Q: What chemical problem does this site pose for a binder?

A: The target, a bacterial DUF488 domain-containing protein, presents a loop where acidic and hydrophobic side chains mingle, beside a helix lined largely with amides. A nanobody has to cover the greasy parts while satisfying the polar groups it buries. Every structure and binding outcome here is a computed prediction, not a measurement.

Q: The target sequence is: MEVVIKRIYSNADAGDGARVLIDRLWPRGVRKEAAEIDLWLKSAAPSPELRTRWHADPAGHEPEHFAAFAAAYREELSQGEARDAVDQLVQLARNSKRLTLLYASRNETTNHAMVLRDAVLQRAAESGAELFSENLA

The starting nanobody, numbered sequentially along the chain, is: EVQLQASGGGLVQPGGSLRLSCAASGITDIIMRMSWYRQAPGKQREVVATISRGGRTNYQDSVEGRFTISRDMAKNTVYLQMNSLKPEDTAVYFCNALTVGRDVDEYWGQGTQVTVSS

Structure prediction before any mutation:
Amino acid sequence: MEVVIKRIYSNADAGDGARVLIDRLWPRGVRKEAAEIDLWLKSAAPSPELRTRWHADPAGHEPEHFAAFAAAYREELSQGEARDAVDQLVQLARNSKRLTLLYASRNETTNHAMVLRDAVLQRAAESGAELFSENLA
Amino acid sequence: EVQLQASGGGLVQPGGSLRLSCAASGITDIIMRMSWYRQAPGKQREVVATISRGGRTNYQDSVEGRFTISRDMAKNTVYLQMNSLKPEDTAVYFCNALTVGRDVDEYWGQGTQVTVSS
Repeated sequence: MEVVIKRIYSNADAGDGARVLIDRLWPRGVRKEAAEIDLWLKSAAPSPELRTRWHADPAGHEPEHFAAFAAAYREELSQGEARDAVDQLVQLARNSKRLTLLYASRNETTNHAMVLRDAVLQRAAESGAELFSENLA
Repeated sequence: EVQLQASGGGLVQPGGSLRLSCAASGITDIIMRMSWYRQAPGKQREVVATISRGGRTNYQDSVEGRFTISRDMAKNTVYLQMNSLKPEDTAVYFCNALTVGRDVDEYWGQGTQVTVSS
């Protein structure tokens, strides 16, 4: 199971496997017919409130500011529709050789997609741990 | 109830052509991909061609350039155009769909026999 992130503006590759857009808004300049996405999963994206707060921060990509954003986003991913979205992504990753999470942000090293990728990988690992913990309870 | 109905198999001479069809019915979830697999006698089932919801296609090396996968999204139907058929293409061909709803599910059709013999 591989989970990778990729800008939606990069060329689609045969090895991308399942291609899932995880932005809340449709990327500018991309026609839906030409996007080569398999699923647009808005519920995996940061909430509108969290996105607005992060975009309003001119220092948002600085390590401490990004860490605060990432912590808030991880909290969103632990509950509600975002939690269900992470579970769905884990299932897709297990049924594909690769899951490619697509995003539009220009900053390829500090973005929500890397936080989501890590959440998917952690949730997959916890599925094994949860099964073991049920035997102890 | 989900059903995948494959058809279009038959007996052809080497160098001939066949077109397989697979119609999916009863699917209420998103179809993420549809695929053709084949299984020759005494061999493991292998993927032949895949078309994703986004329209991207992939082919097994031995059929690339000879086989073409396509779809009709309005009919939930996938096709396999098989040209320049060889005896080694003889197999039972199966269609497959991967769906996404609350769960991710995989569905298989009944096979259709393709025989390439002089």

How do they meet?

A: The binder's M32, in CDR1, rests on the target's D38, L39 and L92. In CDR2, S52, R53 and G54 hydrogen-bond to target D38, while R56 reaches the target's G17 backbone. CDR3 lies along the target helix at Q88, Q91, L92 and N95. This design is the first parent, and each candidate is compared with the best so far.

Q: What does R53F+G54V+R56S+R102S do to binding?

A: It weakens predicted binding, and the candidate has no reliable pose. The changes remove three arginines, including those contacting target D38 and G17, and crowd the glycine beside D38. No single change can be blamed.

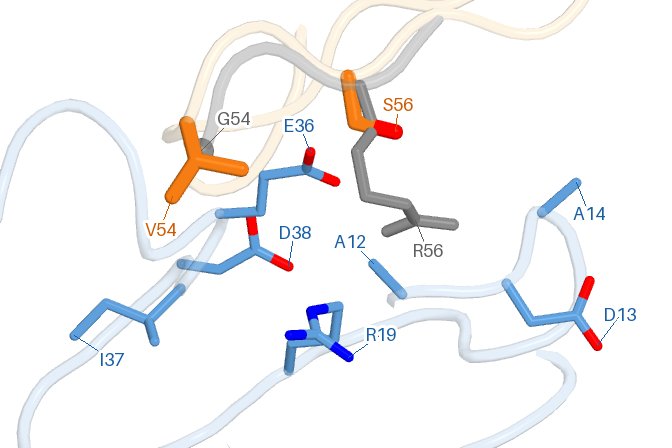
R56S and G54V, overlaid on the parent's pose near target R19, E36, I37 and D38, with old side chains gray, new ones orange and target residues blue. These views use one predicted model apiece and draw its polar contacts as dashes; the text follows the consensus of the predictions, so the two can differ.

Q: Which direction does binding move with G54R?

A: Downward, in the prediction. The parent's G54 hydrogen-bonds through its backbone to target D38, whereas the arginine version finds no convincing placement. A long, charged side chain may be hard to accommodate here, even near acidic residues.

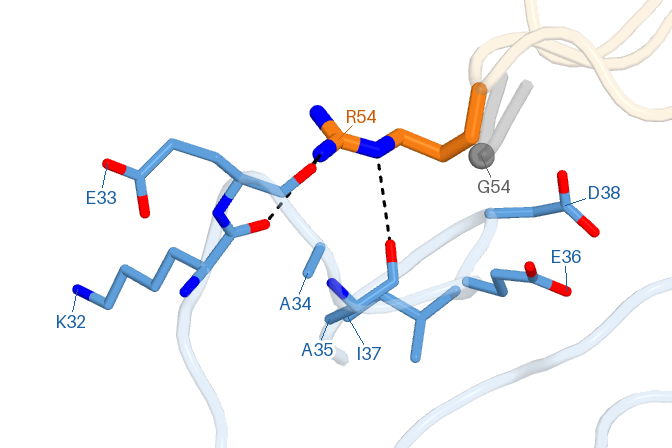
G54R beside target K32, E36, I37 and D38.

Q: Is I30M likely to harm binding?

A: Yes, a large loss is predicted. Binder I30 only grazes target L39, and the methionine candidate cannot be placed with confidence. So faint a contact does not explain the drop; perhaps branched isoleucine helps shape CDR1.

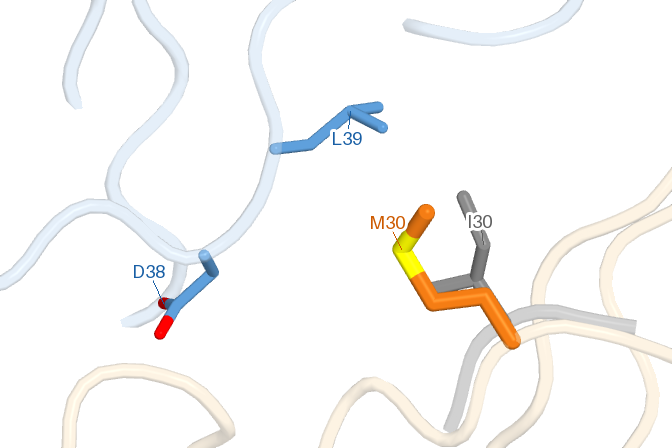
I30M near target D38 and L39.

Q: Is M32F a better binder, a worse one or equivalent?

A: Better, as modelled. Phenylalanine keeps methionine's contacts with target D38, L39 and L92 and adds A18, although binder V100 loses touch with L92. A broad, rigid ring plausibly fills this largely hydrophobic patch more fully. M32F joins the parent.

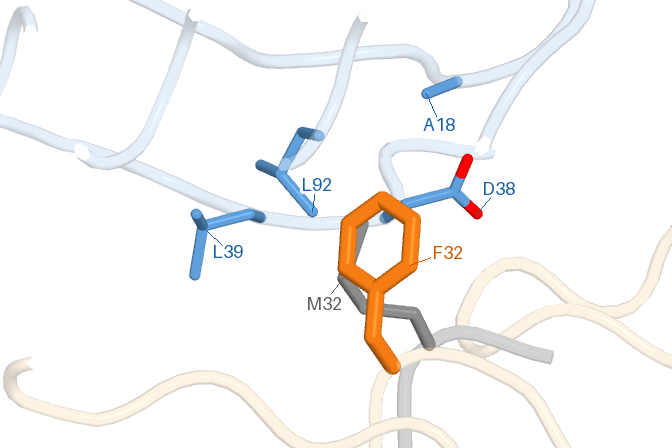
M32F among target A18, D38, L39 and L92.

Q: Is R53D worth making?

A: Probably, yes: a large gain in binding is predicted. Arginine lay against target D38. With aspartate the pose shifts, so that binder residues 53 and 54 both form backbone-to-backbone hydrogen bonds with D38, and D53 sits against target L39. Binder S52 gains contact with D38 and V100 with Q88, while F32 leaves A18 and R33 loses its bond to the target's N95 backbone.

Q: Why would an acid suit a place next to another acid?

A: The hydrogen bonds run between main chains, so the likely benefit is a loop shape that allows this pairing. R53D is carried forward.

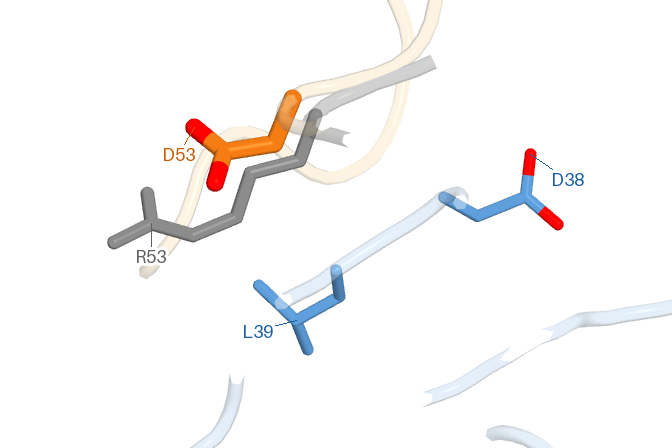
R53D by target D38 and L39, with the old binder overlaid on the new pose.

Q: Does G54L+G55F+R56N+G101Y gain or lose affinity relative to the parent?

A: It loses a great deal of predicted affinity, and no dependable pose emerges. Three glycines become bulky, which could strain CDR2 and CDR3, and binder R56 gives up the salt bridge it now makes with target D38. These effects cannot be separated.

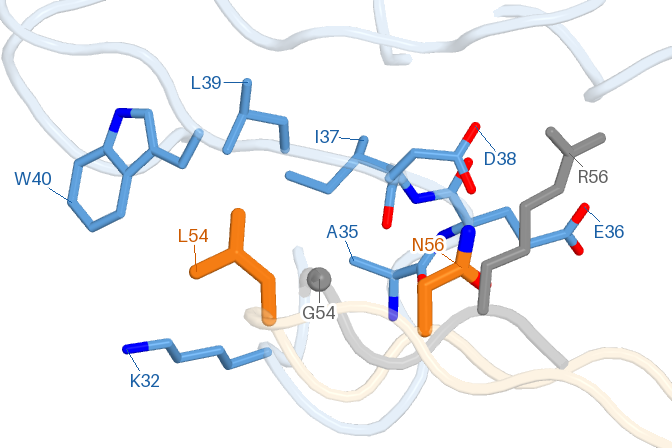
R56N and G54L near target E36, I37, D38 and L39.

Q: What does F32M+D53S+G54L+G101R do to binding?

A: It weakens predicted binding sharply, leaving the pose uncertain. The candidate gives up the ring at binder position 32 and the aspartate at 53, both earlier gains. That may contribute, but two glycines are replaced as well.

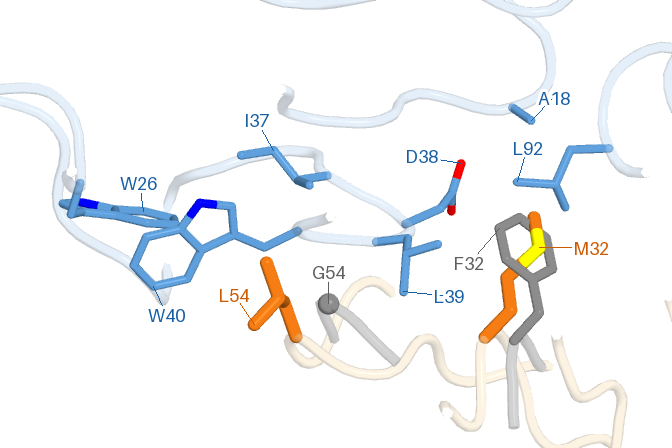
F32M and G54L among target W26, I37, D38, L39 and L92.

Q: Which way does binding move with R102K?

A: It stays about flat in the prediction. Arginine and lysine at this CDR3 position make the same backbone hydrogen bond to target Q91, and both are positive, so little differs. The parent keeps R102.

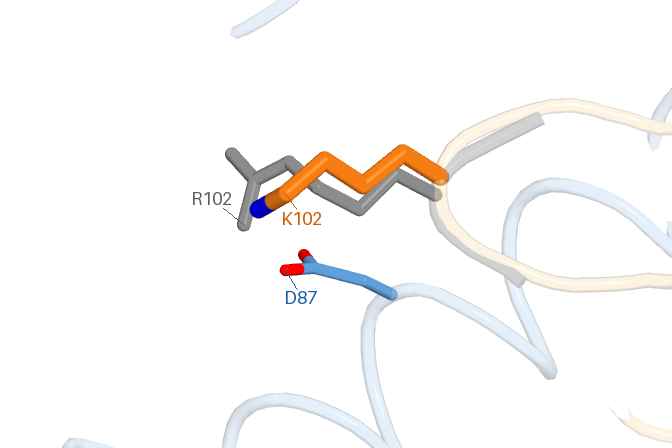
R102K near target D87.

Q: Is F32Y likely to be harmful?

A: No, it is predicted to be about neutral. Tyrosine covers target D38, L39 and L92 just as phenylalanine does, and its hydroxyl finds no new partner. The ring appears to be what counts. F32 stays.

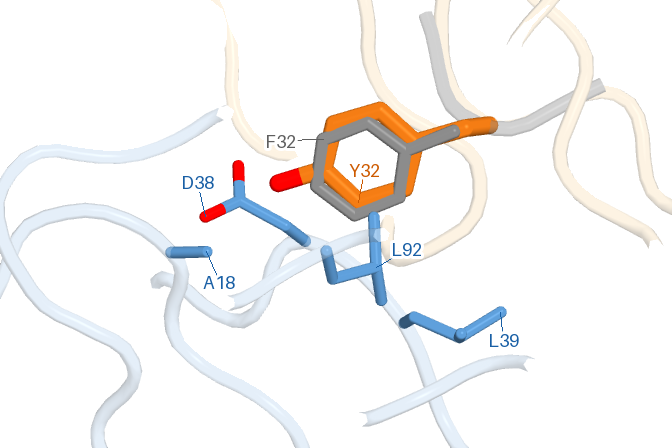
F32Y among target A18, D38, L39 and L92.

Q: How does V104H compare: better, worse or equivalent?

A: It is a far worse binder by prediction. Valine, in CDR3, nestles against target Q91 and N95. Histidine hydrogen-bonds to N95 and, through its backbone, to Q91, while binder R56 loses contact with target E36. The contacts do not account for such a fall, though the ring may be too bulky against the helix.

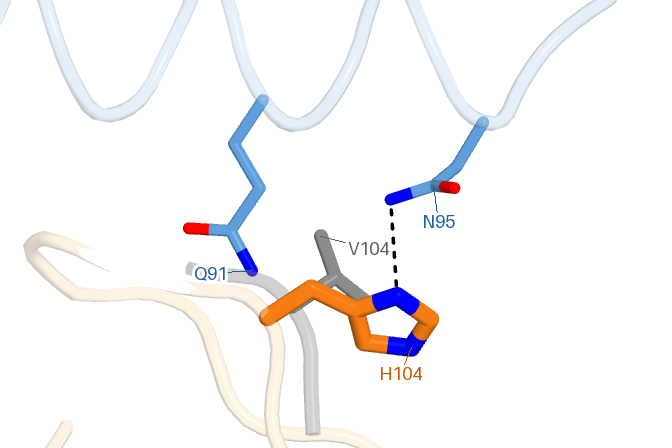
V104H beside target Q91 and N95.

Q: Is G54R worth making on the current parent?

A: Probably not; binding is predicted to fall steeply. Arginine keeps glycine's backbone pairing with target D38 and adds contact with I37, D38 and L39. Elsewhere, though, binder R56 comes off target E36 and binder R102 loses its bond to Q91. Burying a charge without a salt bridge may cost more than the extra contact returns.

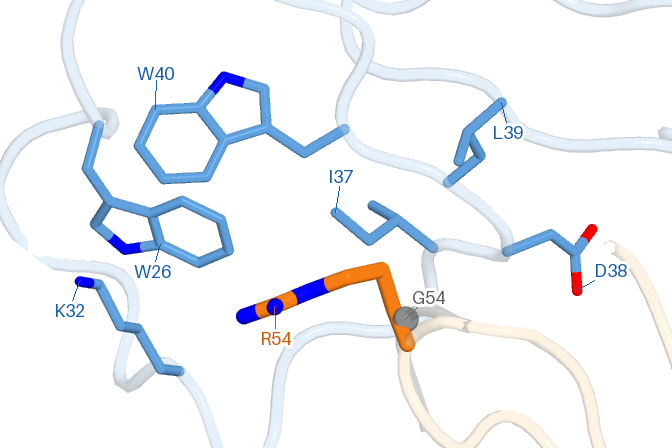
G54R near target W26, K32, I37, D38 and L39.

Q: Does R56N gain or lose affinity?

A: It loses predicted affinity. Binder R56 forms a salt bridge with target D38, bonds to the G17 backbone and lies against E36 and the like-charged R19. Asparagine retains only the E36 contact and a hydrogen bond to D38. Arginine's reach and charge seem to outweigh any repulsion from R19.

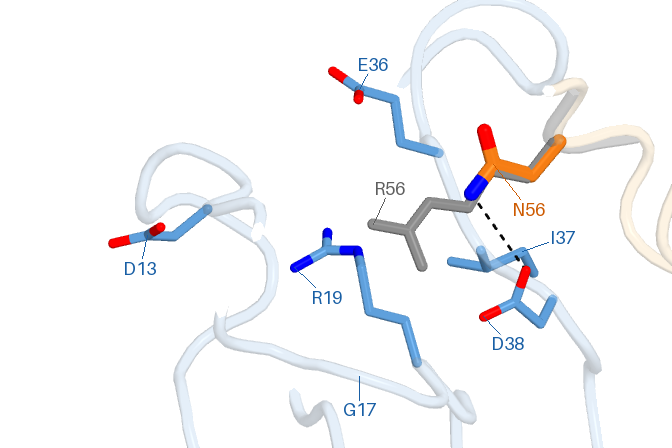
R56N among target G17, R19, E36 and D38.

Q: What does I30M+F32S+R102I+D103T do to binding?

A: It greatly weakens predicted binding, with no trustworthy pose. Serine removes the ring covering target L39 and L92, and I30M, unfavorable alone earlier, alters another L39 contact. Either could matter, as could the two CDR3 changes near target Q91.

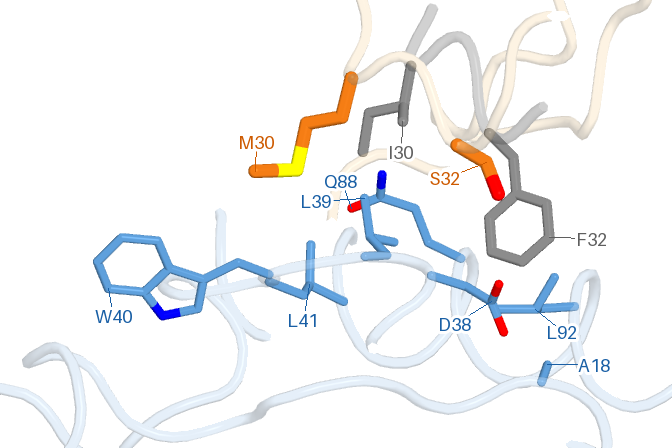
F32S and I30M near target A18, D38, L39 and L92.

Q: Which direction does binding take with G54F+N58K+R102K+V104S?

A: Upward, according to the prediction. Binder F54 preserves the backbone pairing with target D38 and spreads over W26, K32, I37, D38 and W40, a surface well suited to a ring. S104 still touches target Q91 and trades valine's packing on N95 for a hydrogen bond, adding a backbone bond to Q91. K102 keeps its Q91 bond but sits near the target's positive R83, and position 58 makes no lasting contact before or after.

Q: Can any one change take the credit?

A: Not from this candidate, though R102K alone was about neutral. Unchanged binder residues also gain contacts: S52 with the target's D38 backbone, R56 with I37 and L98 with N95. All four changes enter the parent.

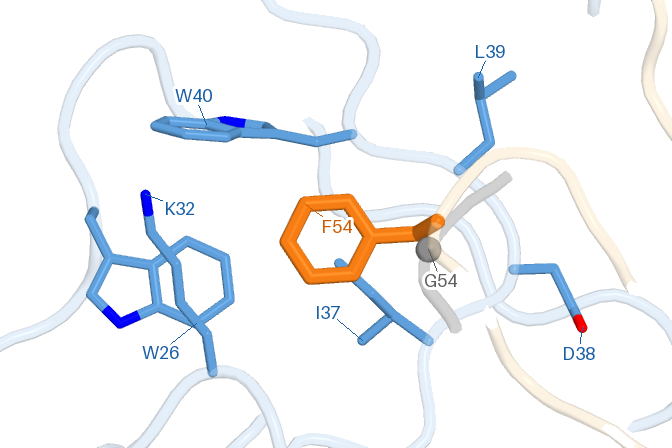
G54F among target W26, K32, I37, D38 and W40.

Q: Is F54N likely to hurt binding?

A: Yes, a loss is predicted. Asparagine maintains the backbone pairing and still touches target I37 and D38, but no longer reaches W26, K32 or W40. This suggests that the ring's wider packing contributes in its own right, and F54 stays.

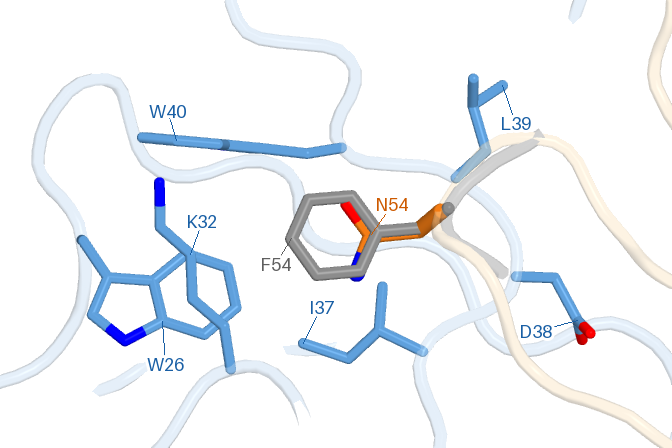
F54N near target W26, K32, I37, D38 and W40.

Q: Is D53T better, worse or equivalent?

A: Far worse, as computed. Threonine still rests on target L39, but the backbone pairing between position 53 and target D38 disappears, as does binder S52's bond to the D38 backbone. Aspartate may support a turn that branched threonine cannot adopt as readily.

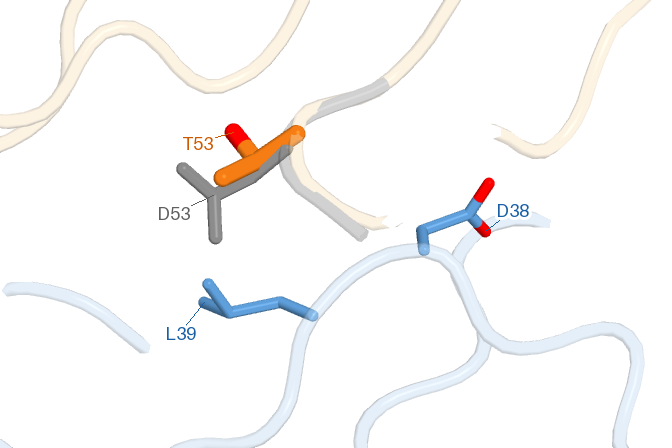
D53T beside target D38 and L39.

Q: Which design comes out best overall?

A: The one carrying M32F+R53D+G54F+N58K+R102K+V104S, which is predicted to bind far better than the start, with a confidently modelled interface.

Its sequence is: EVQLQASGGGLVQPGGSLRLSCAASGITDIIFRMSWYRQAPGKQREVVATISDFGRTKYQDSVEGRFTISRDMAKNTVYLQMNSLKPEDTAVYFCNALTVGKDSDEYWGQGTQVTVSS

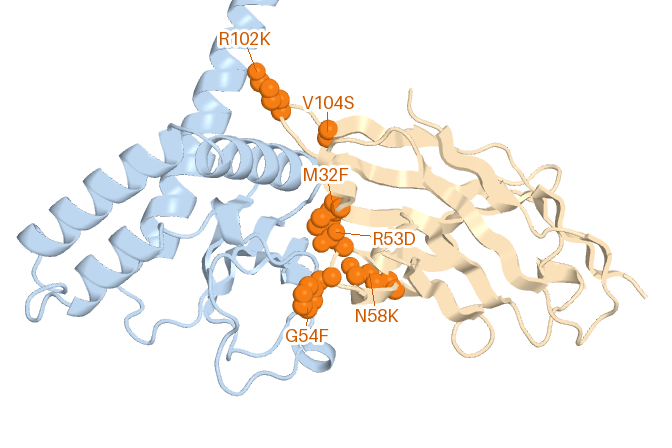
The final complex, with the target pale blue, the binder pale orange and side chains that differ from the start as orange spheres.

Q: What does this target want from a binder?

A: The predictions favor a CDR2 that pairs its backbone with target D38. That goes with aspartate at binder position 53, flanked by a hydrogen-bonding S52, and with arginine at 56 for the salt bridge to D38 and the bond to G17. They also favor two aromatic rings: phenylalanine or tyrosine at 32, over target L39 and L92, and phenylalanine at 54, against W26, I37 and W40.

Along the target helix, binder L98 and V100 supply packing, and either arginine or lysine serves at 102. Compact side chains appear to suit 104, although serine appears only alongside other changes.

The predictions disfavor methionine at binder position 30, arginine or threonine at 53, arginine at 54, asparagine in place of F54 or R56, and histidine at 104. Added contacts or hydrogen bonds alone do not ensure better predicted binding; the favored side chains seem to fit their patch while preserving the backbone pairing with target D38.